# Mutational analysis of a minibinder against DNA-deoxyinosine glycosylase

The target is DNA-deoxyinosine glycosylase from Ramlibacter.

Target sequence: MGRTDTSDAGESRSSRSFHSISRPDARVLVLGTLPGERSLACGEYYAHPQNRFWSIVGDVLGFDPLGPYEERVMQILDHRIALWDVCAAAERPGSLDTSIRTATVVSNDFSAFFAEHPEIVRVCFNGQQAAKLFLRLVRGSLPTELRCEWVTLPSTSPANAAIPFEEKRRVWAHALLNTSP

Starting binder sequence: SLRSILDNRERHTKMFLRIIGRYARRAIEEGSPRAARKAREAIRFLQRLLEAYARAIRRALSQ

A model of the two together, with the target as the first chain:
Amino acid sequence: MGRTDTSDAGESRSSRSFHSISRPDARVLVLGTLPGERSLACGEYYAHPQNRFWSIVGDVLGFDPLGPYEERVMQILDHRIALWDVCAAAERPGSLDTSIRTATVVSNDFSAFFAEHPEIVRVCFNGQQAAKLFLRLVRGSLPTELRCEWVTLPSTSPANAAIPFEEKRRVWAHALLNTSP
Amino acid sequence: SLRSILDNRERHTKMFLRIIGRYARRAIEEGSPRAARKAREAIRFLQRLLEAYARAIRRALSQ
């Protein structure tokens, strides 16, 4: 069930991400690590009520973070922002990103993704674990001529209580709105 | 890949057609100018989305 000596319990404990939310004209990609249980159950990015993603992004972009999910998605897409996760699949015994067993990670196919979204100029990592896994597992396989800014943002997870909402909002606003020409 | 682009287009189109239908129905049933405005906004968004995918598809087909 948990850790096993004889066989991996990967399929029974493995979590899979779902498809990206993106338009081909996206300029900014926001990456989490792997969807939480609530998000997987709903099929919605950042569905946990205590996750500050939607409240921060709604405030930054000027939409109602409590509105229907599809309206919130429409707004981020219309601002040319895409959402995805670093991991296509991974074993995560607990609820925290730090409990992800790195040896079990299957990353999403970012080479294909960037080819399909050629206007992306910035990748924003929602938290340090997403950034660390991407740099370790993905970055080396990408073309060196890919000209993207890579930015780690303070996590919107409720586990990141140390950074005040206003500071998260300011940093997220800069990253989401200030894409250099 | 072209298959991935087409699959993404289909998924997103379905989502936003549902929104348009929801607001259009509400506008008719409730006589709501707000719902009518939201339906029109969603229609314009879907047009932009489909144009972005059309460009991506044309690029993929020209190779």
């Amino acid at each position: 069930m948990g850790r096993t000596d004889t066989s991996d319990a990967g399929e029974s404990r493995s979590s899979r991400s779902f498809h990206s939310i993106s338009r081909p004209d996206a300029r900014v990609l926001v990456l989490g690590t792997l969807p939480g249980e609530r998000s997987l159950a709903c099929g919605e990015y950042y569905a946990h009520p205590q996750n500050r993603f939607w409240s921060i992004v709604g405030d930054v972009l000027g939409f109602d973070p409590l509105g229907p999910y599809e309206e919130r998605v429409m707004q981020i897409l219309d601002h040319r922002i895409a959402l995805w996760d670093v991991c296509a699949a991974a074993e995560r015994p607990g609820s925290l990103d730090t409990s992800i067993r790195t040896a079990t990670v299957v990353s999403n196919d970012f080479s294909a993704f960037f080819a399909e979204h050629p206007e992306i100029v910035r990748v924003c990592f929602n938290g340090q674990q997403a950034a660390k896994l991407f740099l370790r597992l993905v970055r080396g396989s990408l073309p060196t001529e890919l000209r993207c800014e890579w930015v780690t943002l303070p996590s919107t997870s409720p586990a990141n209580a140390a950074i005040p909402f206003e500071e998260k909002r300011r940093v997220w606003a800069h990253a989401l709105l200030n894409t250099s020409p | 890949s072209l298959r991935s682009i087409l699959d993404n287009r289909e998924r997103h189109t379905k989502m936003f057609l549902r929104i348009i239908g929801r607001y259009a129905r509400r506008a008719i049933e409730e006589g709501s100018p707000r719902a009518a405005r939201k339906a029109r906004e969603a229609i314009r968004f879907l047009q932009r989305l489909l144009e972005a995918y059309a460009r991506a598809i044309r690029r993929a087909l020209s190779q």

Every structure and outcome here reflects a computational prediction rather than a laboratory measurement.

## Contacts with the target's helix and adjacent loop

The first design carries Met15→Arg, Arg18→Lys and Arg22→Asn, a set predicted to be affinity-reducing relative to the starting binder. Binder Met15 lies against target Glu70 and Val73, whereas arginine forms a salt bridge with Glu70 and leaves Val73. Positions 18 and 22 lose their faint contact with Glu70. The new ion pair may not repay the lost nonpolar contact, and the starting binder remains the current lead.

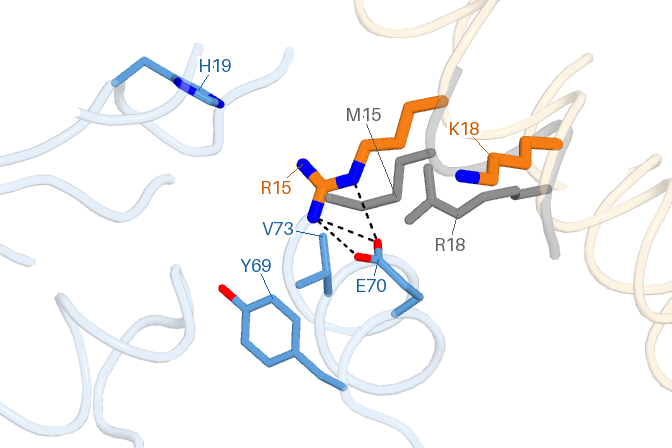
Met15→Arg and Arg18→Lys near target Glu70 and Val73, with old side chains gray, new ones orange and target residues blue. Here and below, any dashes link polar atoms that lie close in one sampled model; only those that persist from model to model count as bonds in the text.

With Arg48→Ile and Tyr53→Ile, affinity will probably fall sharply. In the current lead, these second-helix residues supply a salt bridge to target Asp78 and a hydrogen bond to the backbone of target Ser22, respectively. Isoleucine can form neither, which may explain why the variant cannot be reliably placed.

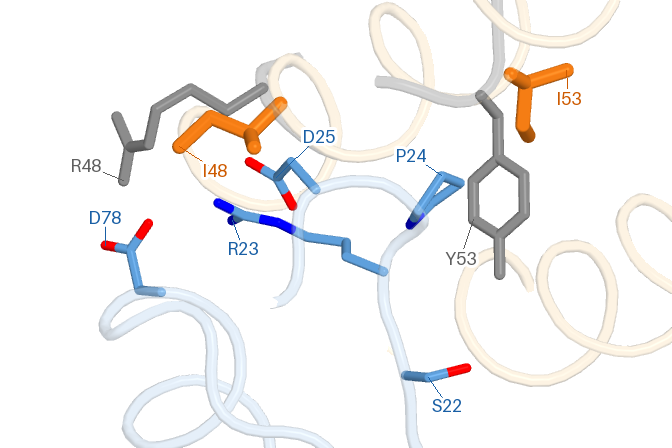
Arg48→Ile and Tyr53→Ile overlaid on the earlier pose, near target Ser22, Pro24 and Asp78.

Once Arg11→Ser, Arg18→His and Ile19→His are in the sequence, predicted affinity is much lower. Binder Arg11 ordinarily hydrogen-bonds to target His19, while binder Ile19 rests against target Glu70. Shortening one and making the other polar plausibly weakens the first helix's hold, although no dependable structure emerges to confirm this.

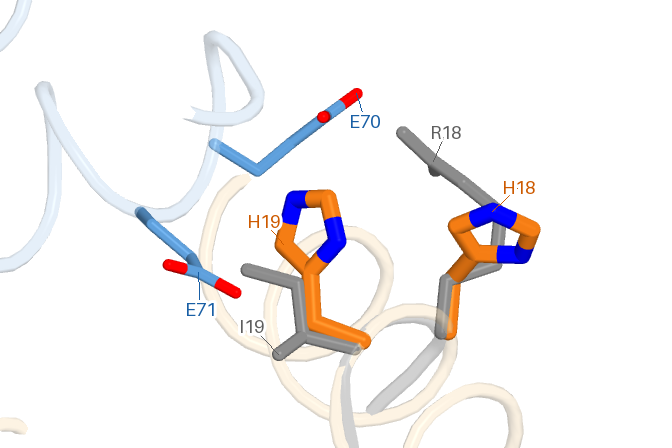
Ile19→His and Arg18→His overlaid on the earlier pose, beside target Glu70 and Glu71.

What happens to modelled binding with Arg18→Leu, Arg22→Phe and Tyr23→Phe is that it drops steeply. The binding mode becomes uncertain. The mutations remove positive charges near target Glu70 and the hydroxyl that bonds to target Glu71, so together they may leave this acidic patch too hydrophobic a partner.

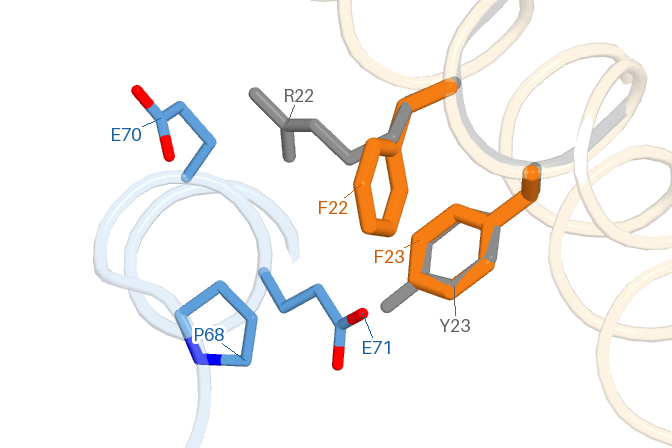
Tyr23→Phe and Arg22→Phe overlaid on the earlier pose, near target Pro68, Glu70 and Glu71.

Against the target, the Phe16→Ile, Tyr53→Val variant is predicted to perform far worse than the current lead. Binder Phe16 covers target Val73, Met74 and Leu77, and binder Tyr53 lies on target Pro24. Smaller, branched side chains probably cannot span these surfaces, and the variant finds no convincing orientation.

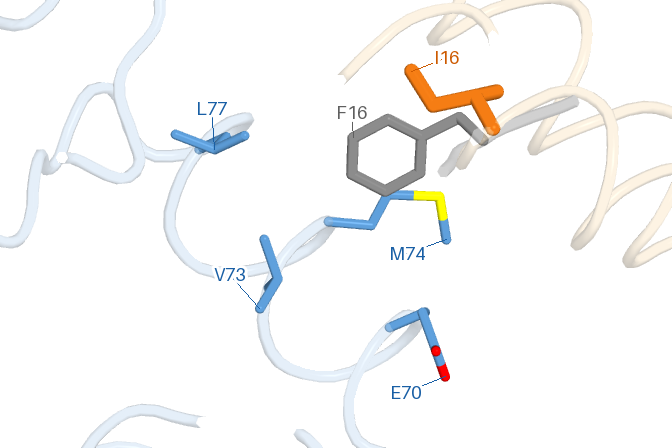
Phe16→Ile overlaid on the earlier pose, facing target Val73, Met74 and Leu77.

## The periphery and the patch around target Leu77

The design with Glu10→Asp, Arg22→Lys and Arg58→Glu shows improved predicted binding. None of the new residues touches the target consistently, and the faint contact of Arg22 with target Glu70 disappears. Elsewhere, binder Ala52 gains target Arg23 while binder Met15 loses Val73. These shifts do not readily explain the gain. All three mutations are carried forward in the new lead.

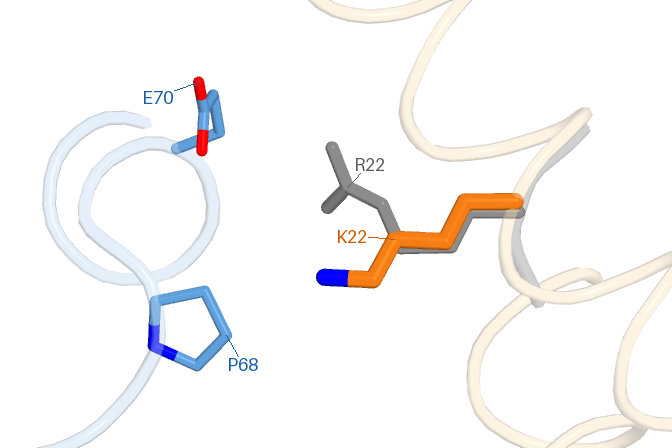
Arg22→Lys near target Pro68 and Glu70.

The combination of Ile5→Ala, Phe45→Trp and Ala52→Met is predicted to be strongly affinity-reducing. In the current lead, Ile5 meets target Glu116, Phe45 covers target Met74, Leu77 and Asp78, and Ala52 adjoins target Arg23. Trimming the first contact while crowding the others could be responsible, but the modelled complex is too uncertain to tell.

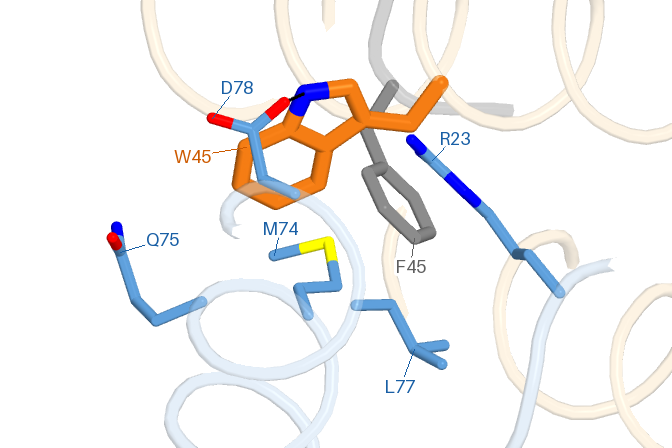
Phe45→Trp beside target Met74, Leu77 and Asp78.

Given Arg48→Lys, Ala52→Asn and Tyr53→Met, affinity will probably decrease greatly. No trustworthy arrangement is found. Lysine retains the charge that pairs with target Asp78, but the other mutations put a polar group beside target Arg23 and remove the hydroxyl that bonds to target Ser22. Their individual costs cannot be separated.

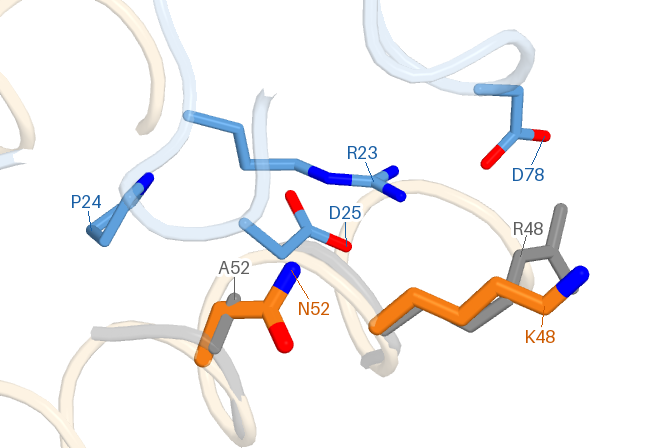
Arg48→Lys and Ala52→Asn overlaid on the earlier pose, near target Arg23, Asp25 and Asp78.

Once Arg11→Ser, Phe16→Tyr and Phe45→Tyr are introduced, affinity is expected to be far lower. The binder adopts a different pose: Ser11 bonds to the backbone of target Gly43 instead of to His19, Tyr16 only grazes target Ile21, and Tyr45 meets target Arg23 and Leu77. Both rings abandon target Met74, perhaps because their hydroxyls are costly to bury there.

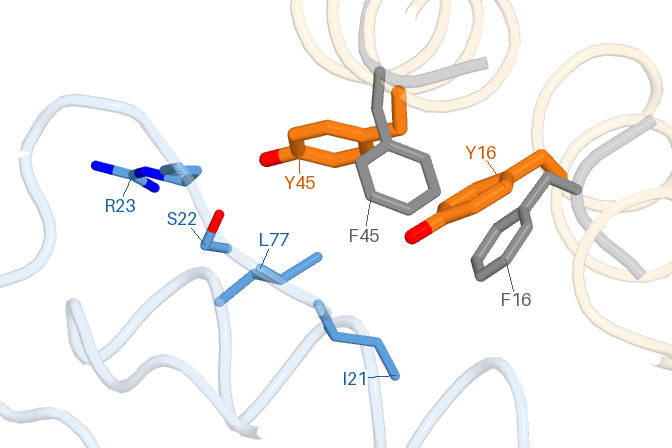
Phe45→Tyr and Phe16→Tyr near target Ile21, Arg23 and Leu77, with the old binder overlaid on the new pose.

With Gly21→Ala, Tyr23→Leu and Leu49→Phe, modelled binding goes up. Binder Phe49 keeps leucine's contact with target Arg23 and also reaches Leu77, while binder His12 gains target Ile21. Leu23 gives up the hydrogen bond to target Glu71, which is evidently dispensable here. Ala21 makes no lasting contact but may stabilize its helix. Fuller nonpolar packing is a plausible source of the gain, and this design becomes the current lead.

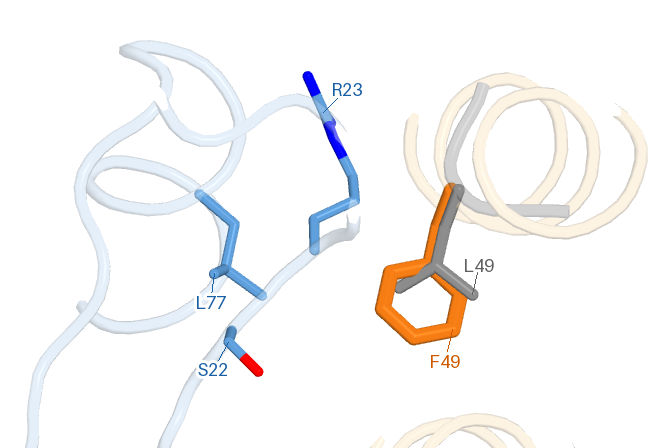
Leu49→Phe near target Ser22, Arg23 and Leu77.

## The acidic rim and the flanking contacts

The Phe45→Lys, Arg59→Lys variant is predicted to outperform the current lead. Binder Lys45 relinquishes target Leu77 but still lies along Met74 and adds a salt bridge to Asp78. Lysine seems well suited to this boundary, offering a hydrocarbon stem to methionine and a charged tip to aspartate. Lys59 retains only a trace of the contact with target Pro118. Elsewhere, binder His12 reaches Leu77, Met15 reaches Met74, Arg18 pairs with Glu70, and Arg48 escapes the like charge of target Arg23. Both mutations pass into the new lead.

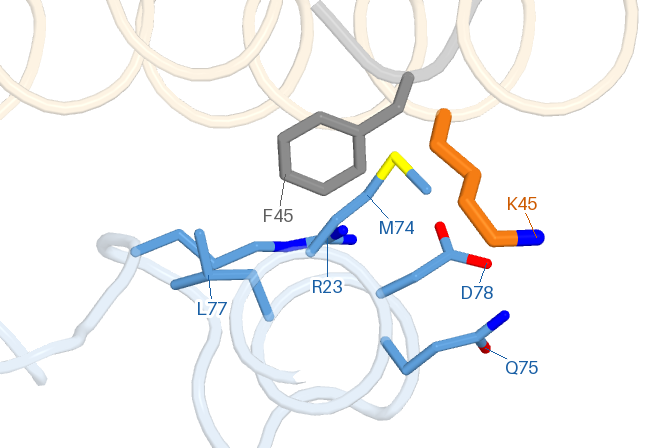
Phe45→Lys beside target Met74, Leu77 and Asp78.

The design with Ser4→Met and Arg18→Ile shows reduced binding in the prediction. Met4 cannot reproduce serine's hydrogen bond to target Glu116, and Ile18 loses the salt bridge to target Glu70. Each mutation offers a nonpolar group to a carboxylate, so either could account for the decline.

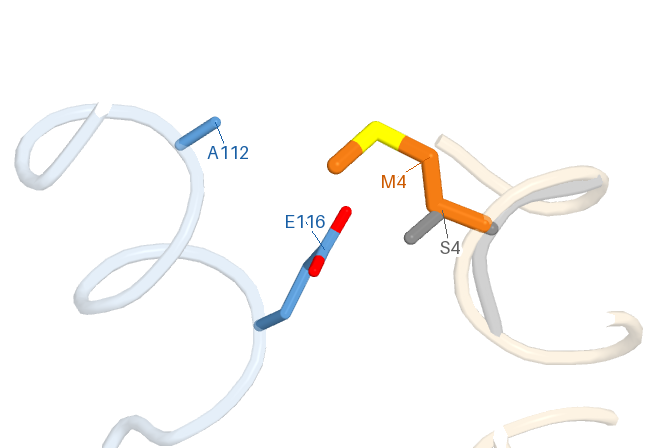
Ser4→Met near target Ala112 and Glu116.

Together, Phe16→Trp, Ile19→Tyr and Lys59→Tyr are predicted to be markedly affinity-reducing. Binder Trp16 adds target Val73 and a hydrogen bond to the Glu70 backbone. Tyr19 reaches target Pro68 and bonds to Glu71 but leaves Met74, while Tyr59 has no stable partner. Meanwhile, binder His12 loses Leu77, and Met15 loses Val73 and Met74. The larger rings appear to win their contacts at their neighbours' expense.

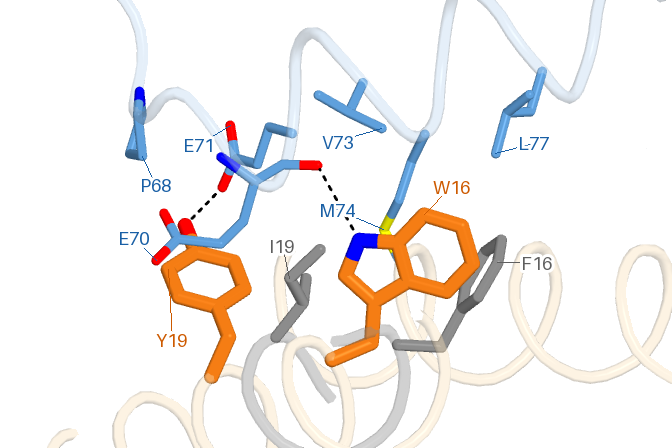
Ile19→Tyr and Phe16→Trp near target Glu70, Glu71, Met74 and Leu77.

With Lys45→Arg, Ala52→Val and Ala56→Pro, affinity will probably decline substantially. Arg45 preserves lysine's contacts, Val52 extends from target Asp25 to Arg23 and Pro24, and Pro56 still meets Pro24. However, binder Arg55 loses its salt bridge to Asp25, and binder Arg48 again approaches target Arg23. Added bulk and a helix-breaking proline may disturb the second helix's fit against this loop.

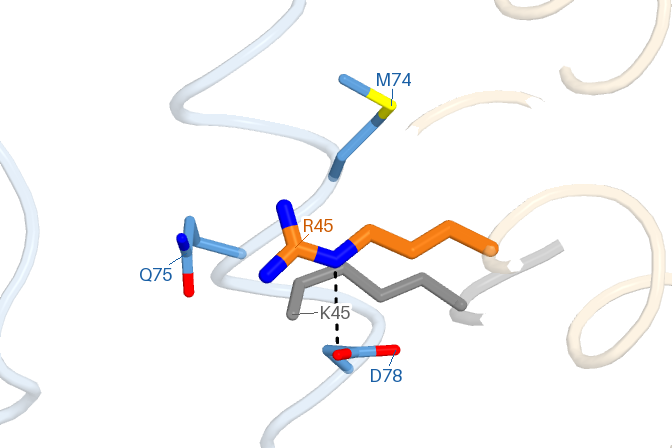
Lys45→Arg beside target Met74, Gln75 and Asp78.

Once Ile5→Val, Ile19→Ser and Tyr53→Gln are present, predicted affinity is lower. Binder Val5 no longer holds target Glu116, Ser19 only skims target Glu70, Glu71 and Met74, and Gln53 keeps target Pro24 but loses Arg23. All three side chains are smaller, and the result probably reflects thinner packing across the interface.

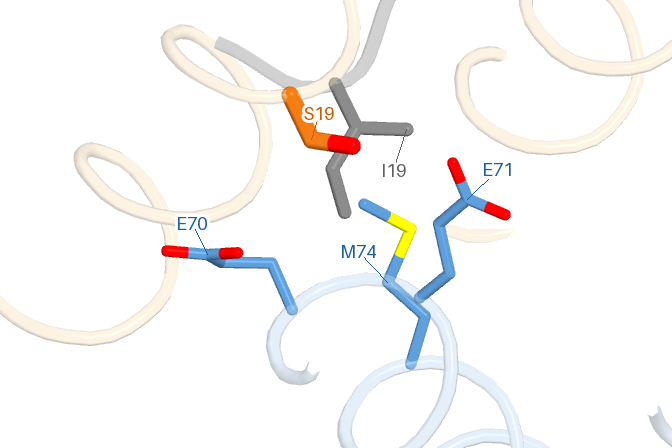
Ile19→Ser facing target Glu70, Glu71 and Met74.

## The nonpolar centre and its borders

What Met15→Arg and Arg48→Phe do to computed binding is send it sharply down. The variant has no well-defined position on the target. Phenylalanine cannot maintain the salt bridge to target Asp78, and arginine brings charge to where methionine covers target Val73 and Met74. The latter echoes the first design, though neither tests Met15→Arg alone.

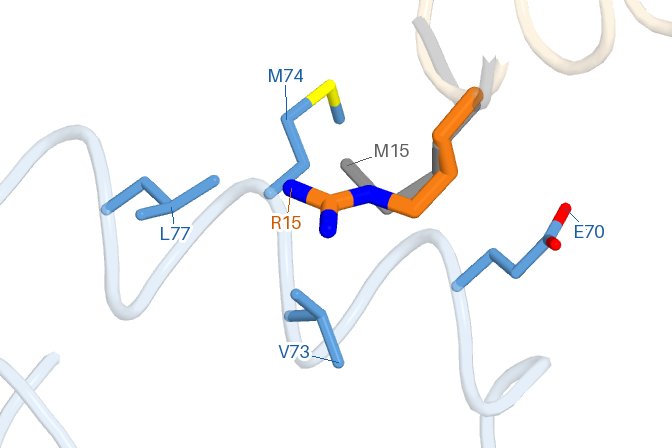
Met15→Arg overlaid on the earlier pose, near target Glu70, Val73 and Met74.

The Arg11→Pro, Ile19→Trp variant is expected to perform much worse than the current lead. Binder Pro11 still touches target His19, and Trp19 keeps isoleucine's contacts while adding target Pro68 and a hydrogen bond to Glu71. Yet binder Ser1, Ser4 and Ile5 all detach from target Glu116. Proline may distort the first helix and pull its amino terminus away, although the bulky tryptophan could also contribute.

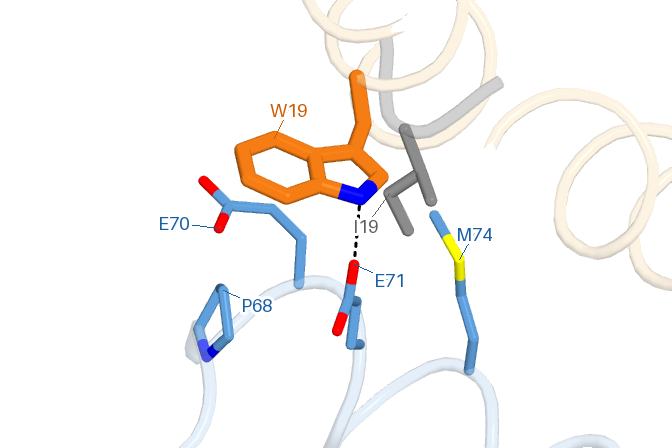
Ile19→Trp near target Pro68, Glu70, Glu71 and Met74.

The design with His12→Ile, Arg48→Lys and Tyr53→Asp shows greatly reduced predicted binding. Binder Ile12 keeps target Leu77 but loses Ile21, and Asp53 scarcely reaches target Pro24. Lys48 preserves the Asp78 salt bridge. Binder Asn8 also loses a hydrogen bond to target Ser22, and Phe49 leaves Leu77, suggesting a general loosening around the loop.

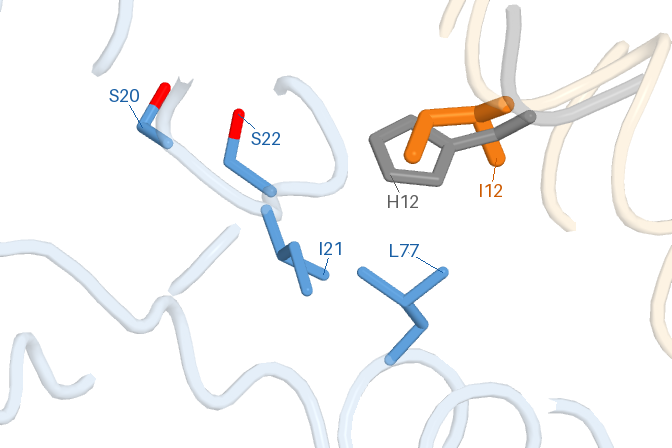
His12→Ile near target Ser20, Ile21, Ser22 and Leu77.

## What the target asks of a binder

The best design overall is the lead obtained with Phe45→Lys and Arg59→Lys, which also retains Glu10→Asp, Gly21→Ala, Arg22→Lys, Tyr23→Leu, Leu49→Phe and Arg58→Glu. Its interface is modelled with confidence, and it is predicted to bind far better than the starting binder.

Final binder sequence: SLRSILDNRDRHTKMFLRIIAKLARRAIEEGSPRAARKAREAIRKLQRFLEAYARAIEKALSQ

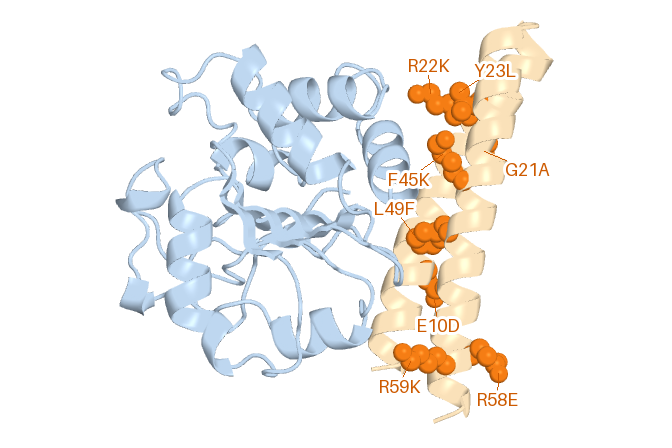
The final complex, with the target pale blue, the binder pale orange and side chains that differ from the start as orange spheres.

Because mutations come in groups, preferences at single positions remain inferences. The predictions favor close, uncrowded packing over target Val73, Met74 and Leu77, supplied by binder His12, Met15, Phe16, Ile19 and Phe49. Around this centre they favor positive side chains facing acidic ones: binder Arg18 with Glu70, Lys38 with Glu71, Lys45 and Arg48 with Asp78, and Arg55 with Asp25.

Along the target's loop, they favor binder Arg11 against His19, Asn8 bonding to Ser22, the ring of Tyr53 over Arg23 and Pro24, and small alanines at binder positions 52 and 56. Target Glu116 is best met by hydrogen bonds from binder Ser1 and Ser4, supported by Ile5.

The predictions argue against prolines within the helices, arginine at binder position 15, larger rings at 16 and 19, smaller side chains at 53, and hydrophobic replacements for Arg18 or Arg48. An added contact appears worthwhile only when the surrounding fit survives it.